Reading a Binder Interface on a Thioredoxin Domain-Containing Protein from Elysia

The target is a thioredoxin domain-containing protein from Elysia; the sequence used here may be one domain of it.

Target sequence: MPGYVLAALAPWLKSLAALSTATLHRGWGENIEWHSFNDAMKKAASENKHIMVIIHVMTCPACISNKYWFSRSKAIAELSQHFVMVNAQPSEIPRVIKELAPDGHYVPRILFMTPNGRVLRGVGTGHPEYNYVYMDEHQLVRNMKNLATRGAR

The binder is a 64-residue minibinder, and its starting sequence is the first parent sequence.

Starting binder sequence: MKVRFGDAEFELDPKALTLTLTKPSADGKIVPDPSRPTVREFASFFVVAVRDGDDVWDVMVPKP

In silico complex, binder last:
Amino acid sequence: MPGYVLAALAPWLKSLAALSTATLHRGWGENIEWHSFNDAMKKAASENKHIMVIIHVMTCPACISNKYWFSRSKAIAELSQHFVMVNAQPSEIPRVIKELAPDGHYVPRILFMTPNGRVLRGVGTGHPEYNYVYMDEHQLVRNMKNLATRGAR
Amino acid sequence: MKVRFGDAEFELDPKALTLTLTKPSADGKIVPDPSRPTVREFASFFVVAVRDGDDVWDVMVPKP
Repeated sequence: MPGYVLAALAPWLKSLAALSTATLHRGWGENIEWHSFNDAMKKAASENKHIMVIIHVMTCPACISNKYWFSRSKAIAELSQHFVMVNAQPSEIPRVIKELAPDGHYVPRILFMTPNGRVLRGVGTGHPEYNYVYMDEHQLVRNMKNLATRGAR
Repeated sequence: MKVRFGDAEFELDPKALTLTLTKPSADGKIVPDPSRPTVREFASFFVVAVRDGDDVWDVMVPKP
């Protein structure tokens, strides 16, 4: 049916599209449009949007805790529309060792990047050793709002 | 407290600040990192030091 290209396609095509979208969320929120890192870099540049990159390991305790409050936050889901959203494990991003680990090798990390791929090192929690570790949504939502208003005017 | 990283499992004792391997990874490469404090306590979380072969990771563990 007309409101959706998938509704006009064969049933198996709609199933493939849904699976592709669903497999990218990894528990971080089904209502968020997730992209691979490489696709995100292209989309952010073309749309002039900031990027949010979540570096995680599926079994890590703080990563699991982050998924719980992140995926349940209506504020994060609404704000996500102003960003290109990425979640990735370290092995999926060659840059994670060098460019996406400005203060060390730890999980989880939530980083923000400019549309041209520069990491915004000043956008974090202010922790002296682990600046990109969030323990709840409040400071993350504040940082998202600050960047979204810059991008949205 | 149970801590997982990859397919390995550890027991974190938050009082003793110790990390003990309880289930080895399949390749045996994921172990506690002895080269620095293996468990550190911060206000909101613990940090446990883990190796995956030559790669060294700090893994965050939220406090209950």

The starting binder meets the target along three stretches. Its first strand, with Val3, Arg4 and Phe5, lies against the target loop and helix start from Val57 to Pro61. Its fifth and sixth strands, with Arg40, Phe42, Phe45 and Val47, face the target's His127, Glu129, Tyr130 and Met135. Between them runs the seventh strand, where the backbones of Asp58 and Met60 hydrogen-bond with the target backbone at His105, Val107 and Ala62, while Trp57 covers Pro90, His105, Tyr106 and Val107.

In each round, one or more replacements are made in the parent sequence, which changes only when a variant is predicted to improve on it. Structures and binding outcomes alike are computed from models, and none has been tested at the bench.

Round 1. The replacements are R4Y and D58A. In the parent sequence, the binder's Arg4 lies against the target's Thr59. Asp58 pairs its backbone with His105 and Val107, touches Tyr106 and Tyr130, and hydrogen-bonds to Tyr130. The double variant is expected to hurt binding badly, so the parent sequence stays. Tyr4 makes only light contact around Thr59, and Ala58 keeps the backbone pairing but loses Tyr130. A likely reason is that alanine has no polar group to offer the tyrosine, though Tyr4 may share the blame.

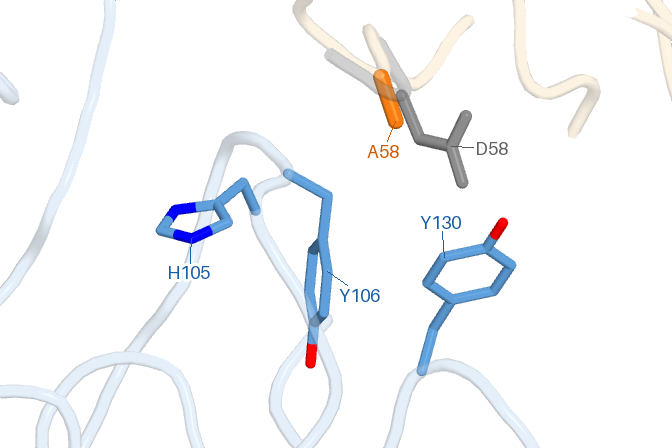
Close-up of D58A with the target's His105, Tyr106 and Tyr130; the old side chain is gray, the new one orange and the target's residues blue. Here and below, any dashes link polar atoms that lie close in one sampled model; a bond that most other predictions lack is treated as absent in the text.

Round 2. The next pair is V3I and F42N. Val3 rests on the target's Pro61, while Phe42 spreads over His127, Glu129 and Tyr130. Together the replacements are computed to be strongly unfavorable, and neither is kept. Ile3 still covers Pro61, but Asn42 only grazes its three old partners, and the neighboring Phe45 loses His127 and Tyr130 while gaining Val133. The probable cause is at position 42, where a small polar side chain cannot replace the broad, greasy surface of phenylalanine.

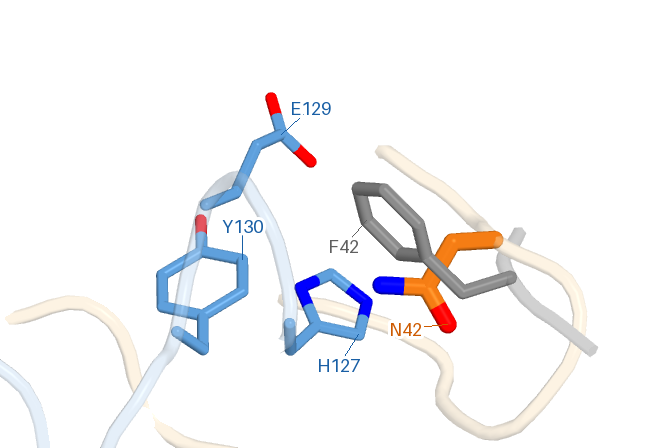
Close-up of F42N with the target's His127, Glu129 and Tyr130.

Round 3. Here F5I is combined with D58N. Phe5 sits against the target's Val57, and Asp58 has the backbone pairing and Tyr130 hydrogen bond already described. The result is a poorer predicted binder, and the parent sequence is unchanged. Ile5 leaves Val57 and lightly touches Thr59 and Pro61. Asn58 keeps its backbone bonds and Tyr106 but loses Tyr130, as alanine did. Asparagine is polar but lacks aspartate's negative charge, which may matter here; the loss at Phe5 could contribute as well.

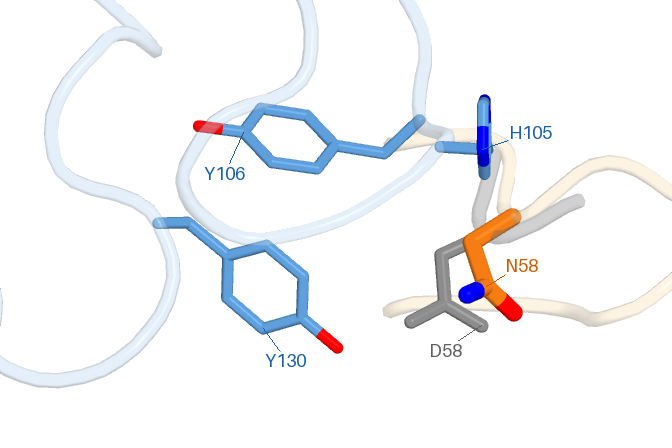
Close-up of D58N with the target's His105, Tyr106 and Tyr130.

Round 4. Three replacements arrive together: V3E, F5E and D58A. They affect the contacts with Pro61, with Val57, and with His105, Tyr106, Val107 and Tyr130, respectively. The variant is expected to be much worse than the parent sequence, which is retained. The model no longer places the binder reliably, so no new contacts can be read. Putting two negative charges where Val3 and Phe5 made nonpolar contacts is a plausible cause, but D58A cannot be separated from them.

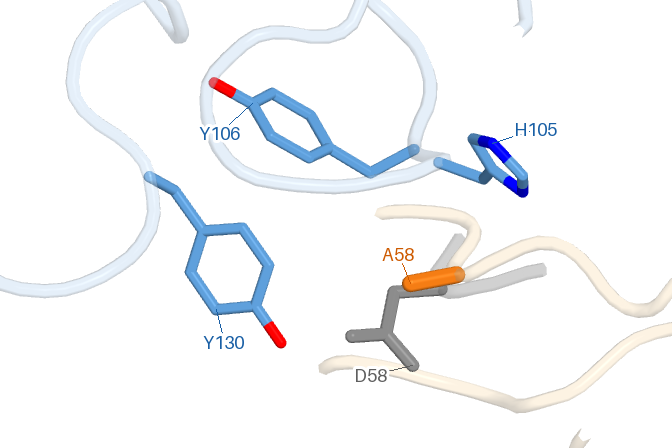
Close-up of D58A with the target's His105, Tyr106 and Tyr130.

Round 5. This round tries V3D, R4K and F42V. The residues replaced are Val3 on the target's Pro61, Arg4 on Thr59, and Phe42 across His127, Glu129 and Tyr130. By computation the trio is highly unfavorable, and all three are dropped. Lys4 still lies along Thr59, but Asp3 hardly reaches Pro61 and Val42 keeps only a trace of contact with His127. The likely trouble is lost nonpolar contact at positions 3 and 42; lysine at position 4 at least preserves the local contact.

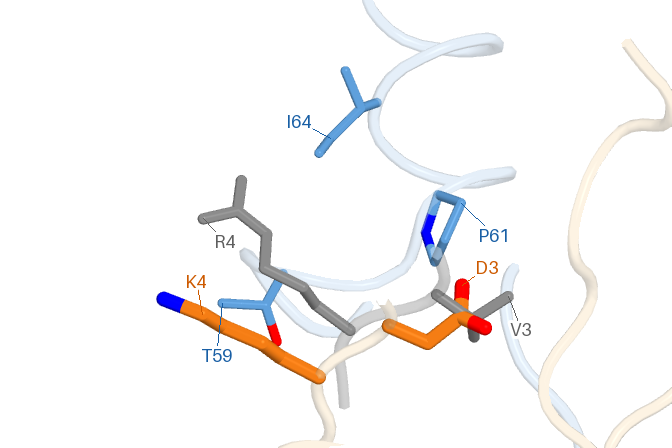
Close-up of R4K and V3D with the target's Thr59, Pro61 and Ile64.

Round 6. The replacements are R4W and R40K. Arg4 covers the target's Thr59, and Arg40 forms a salt bridge with Glu129. This pair makes a poorer predicted binder, so both arginines remain. Yet Trp4 still packs against Thr59, and Lys40 keeps the salt bridge and adds a hydrogen bond to Tyr130. The listed contacts therefore do not explain the decline, and the round cannot say which replacement is responsible.

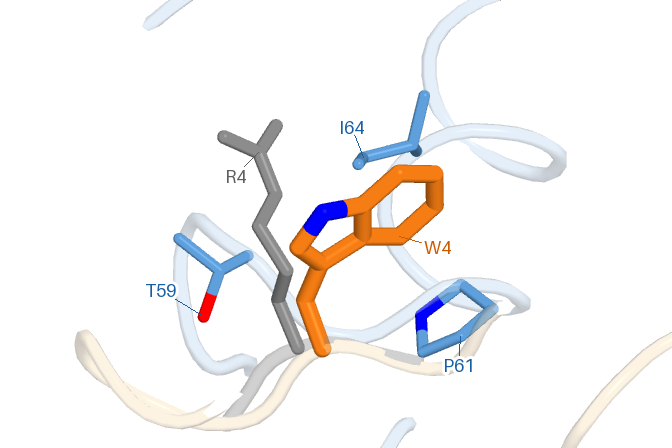
Close-up of R4W with the target's Thr59, Pro61 and Ile64.

Round 7. V3I returns, now with S25A. Val3 contacts the target's Pro61; Ser25 lies in a binder loop with no steady contact to the target. The prediction is essentially neutral, and the parent sequence carries on without either change. Ile3 holds Pro61 as valine did, Ala25 remains away from the interface, and Met60 loses its side-chain contact with Val107. Valine and isoleucine are both branched and nonpolar, which probably explains why they are nearly interchangeable here.

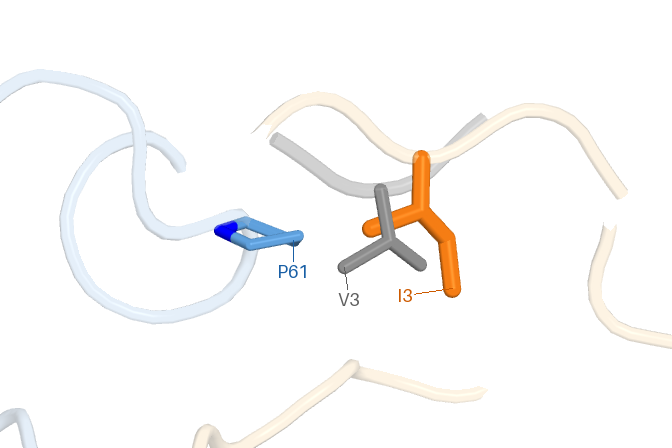
Close-up of V3I with the target's Pro61.

Round 8. Two prolines are introduced, S44P and M60P. Ser44 only brushes the target's Met135. Met60 does much more: its backbone bonds with Ala62 and Val107, and its side chain meets Tyr106, Val107, Pro108, Tyr130 and Val133. The change is expected to damage binding severely and is not adopted. No dependable placement of the variant emerges. Proline lacks the backbone N–H that other residues can use for hydrogen bonding, so interrupted strand pairing at position 60 is a reasonable suspect, with S44P a possible contributor.

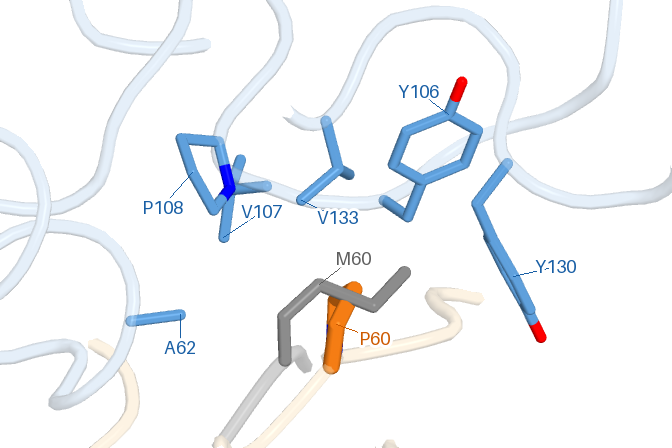
Close-up of M60P with the target's Ala62, Tyr106, Val107, Pro108, Tyr130 and Val133.

Round 9. The set is G6H, V59Y and P62V. Gly6 gives a backbone hydrogen bond to the target's Thr59, Val59 covers Cys60, and Pro62 rests on Pro61 and Ala62. This is a far poorer predicted binder, and the parent sequence stands. His6 keeps the backbone bond and adds Val57; Tyr59 reaches Val57, Cys60 and Val107; Val62 shifts to Ala62 and Ser65. Meanwhile Phe5 loses Val57 and Met60 loses Val107. The bulkier side chains may be crowding their neighbors, so new contacts do not guarantee a net gain.

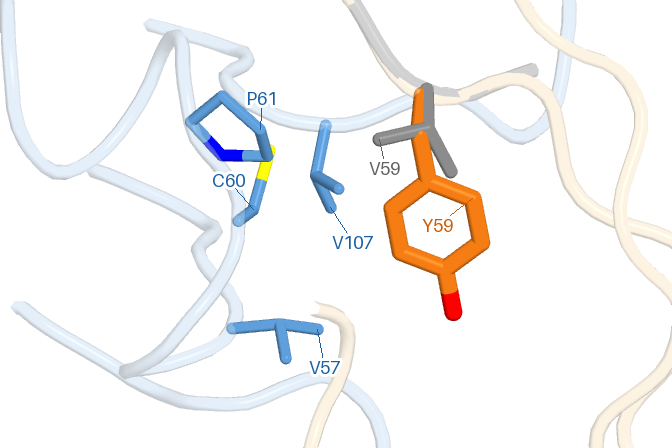
Close-up of V59Y with the target's Val57, Cys60, Pro61 and Val107.

Round 10. V56H is paired with M60I. Val56 only skims the target's His105, whereas Met60 combines backbone bonds to Ala62 and Val107 with a wide nonpolar contact. The pair is expected to help, so His56 and Ile60 enter the parent sequence. Ile60 keeps the backbone bonds and most of the old surface, trading Tyr106 for Ala62, while His56 still makes only slight contact. A stiffer, branched side chain may suit this strand position better than flexible methionine, although V56H is not tested separately.

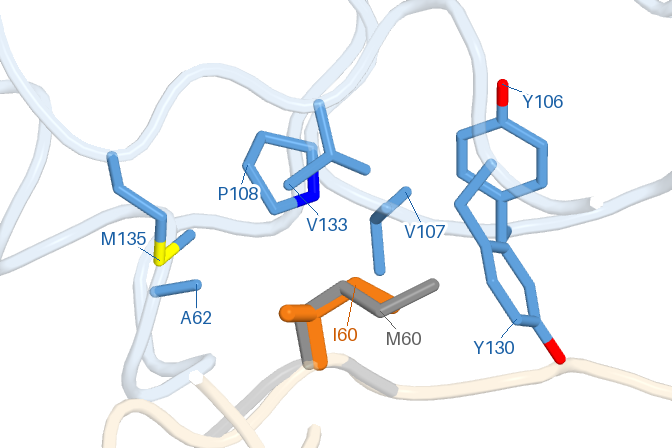
Close-up of M60I with the target's Ala62, Tyr106, Val107, Pro108, Tyr130, Val133 and Met135.

Round 11. To this new parent sequence come E41D and S44E. Glu41 has no steady contact with the target; Ser44 now lies against Met135. Together they are computed to be favorable, and Asp41 and Glu44 are carried forward. Glu44 still touches Met135, Asp41 stays clear of the target, and Phe45 gains Val133 while Ile60 gains Tyr106. Glutamate's longer side chain may help at the edge of the interface, but the contacts do not settle how the two changes share the benefit.

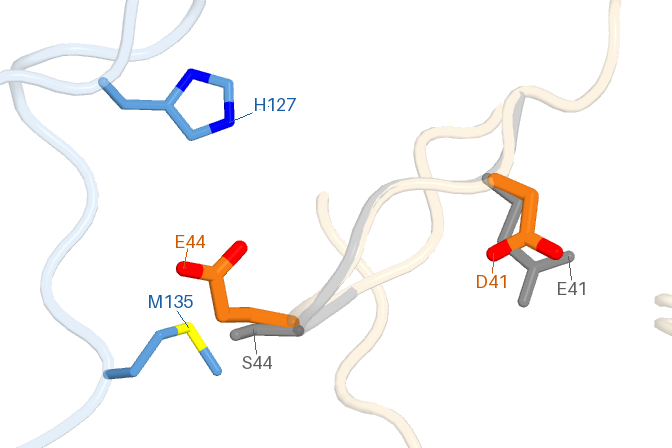
Close-up of S44E and E41D with the target's His127 and Met135.

Round 12. F42I, W57Y and I60M are made together. Phe42 spans His127, Glu129 and Tyr130; Trp57 covers Pro90, His105, Tyr106 and Val107; Ile60 fills the pocket between Ala62 and Val133. The triple variant is predicted to bind much less well, so the parent sequence keeps all three residues. Its placement is unreliable and the new contacts are unknown. Two large aromatic surfaces shrink at once, which may be the main cost, though the return to methionine is mixed in.

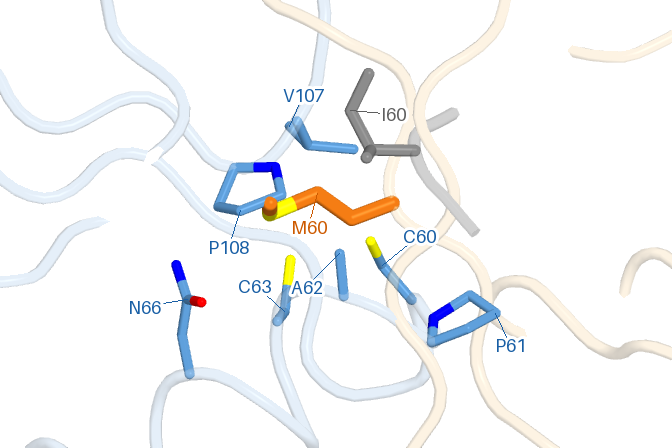
Close-up of I60M, laid onto the earlier design's pose, with the target's Cys60, Pro61, Ala62, Cys63, Asn66, Val107 and Pro108.

Round 13. The replacements are G6Y, S25A and T38V. Gly6 contributes its backbone hydrogen bond to the target's Thr59; neither Ser25 nor Thr38 has a steady target contact. The trio is a better predicted binder, and Tyr6, Ala25 and Val38 join the parent sequence. Tyr6 retains the backbone bond and now covers Val57, while the other two remain away from the target. The added aromatic surface is the most visible reason for the gain, but the two distant changes could also contribute.

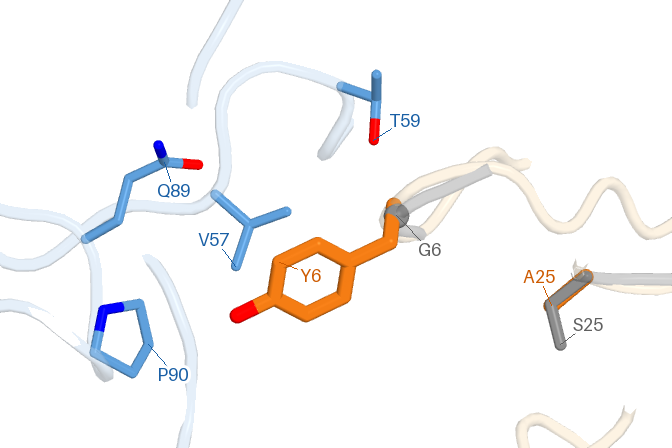
Close-up of G6Y and S25A with the target's Val57, Thr59, Gln89 and Pro90.

Round 14. Y6V is joined by R40Y. Tyr6 covers the target's Val57 and bonds through its backbone to Thr59, while Arg40 holds its salt bridge with Glu129. The combination is expected to be strongly harmful, and the parent sequence does not change. Val6 keeps the backbone bond but loses Val57, and Tyr40 finds no steady partner. Tyrosine is normally uncharged and cannot replace arginine's salt bridge, so the loss probably reflects both positions, in unknown shares.

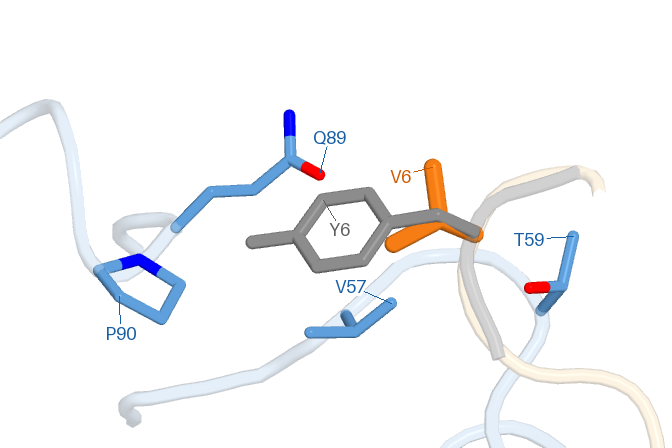
Close-up of Y6V with the target's Val57, Thr59, Gln89 and Pro90.

Round 15. Now Y6E, F42L and V59A are combined. The side chains removed are Tyr6 on Val57, Phe42 across His127, Glu129 and Tyr130, and Val59 on Cys60. Computation puts this variant far below the parent sequence, which is kept. Glu6 preserves both the Val57 contact and the backbone bond, but Leu42 reaches only Tyr130 and Ala59 barely meets Cys60 and Val107. Smaller side chains at positions 42 and 59 leave less nonpolar contact, a likely part of the loss.

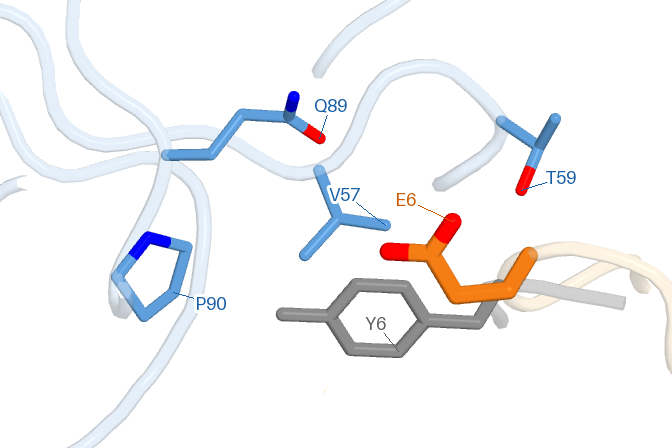
Close-up of Y6E with the target's Val57, Thr59, Gln89 and Pro90.

Round 16. The replacements are F5N, R40Y and P62Y. Phe5 rests on the target's Val57, Arg40 pairs with Glu129, and Pro62 covers Pro61 and Ala62. The outcome is computed to be very unfavorable, and none is accepted. The model gives no trustworthy placement, so the fate of each contact is unknown. Loss of a nonpolar side chain at position 5 and of a positive charge at position 40 are both plausible causes.

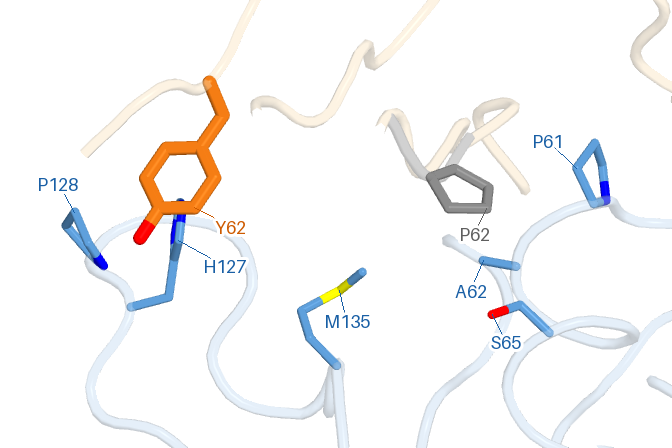
Close-up of P62Y, laid onto the earlier design's pose, with the target's Pro61, Ala62, Ser65, His127, Pro128 and Met135.

The best design overall is the parent sequence left by round 13. It carries G6Y, S25A, T38V, E41D, S44E, V56H and M60I, and is a far better predicted binder than the starting design.

Final binder sequence: MKVRFYDAEFELDPKALTLTLTKPAADGKIVPDPSRPVVRDFAEFFVVAVRDGDDHWDVIVPKP

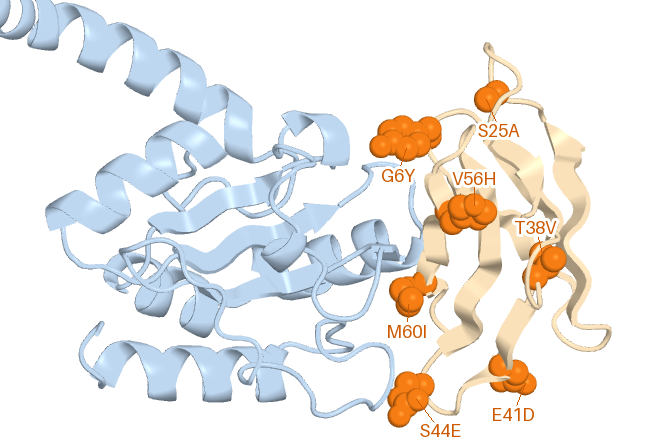
The whole final complex, with the target pale blue, the binder pale orange and the side chains that differ from the start shown as orange spheres.

What this target wants from a binder, as far as the predictions show, is a well-paired central strand with nonpolar contacts on both sides. At position 60, they favor isoleucine, which keeps the backbone bonds to Ala62 and Val107; proline is best avoided. Trp57 and Asp58 deserve protection, since every variant that changes either is predicted to be worse, always alongside other replacements.

Toward the target's Val57 to Pro61, position 3 favors a branched nonpolar residue, valine or isoleucine, over an acid. Phe5 is worth keeping, and tyrosine at position 6 appears useful for covering Val57. Arg4 is also the safer choice, though its alternatives were never tried alone. Valine at 59 and proline at 62 look like good fits, with the same caution.

Toward His127, Glu129 and Tyr130, the predictions favor phenylalanine at position 42: asparagine, valine, isoleucine and leucine all appear in poorer variants. Arg40 suits the negative charge of Glu129; tyrosine there should be avoided, while the case against lysine is less clear. Glutamate at 44 is a reasonable choice near His127 and Met135. The broader lesson is to preserve strand pairing, broad nonpolar contact and matched charge together, and to treat any single contact gained as a clue, not a promise.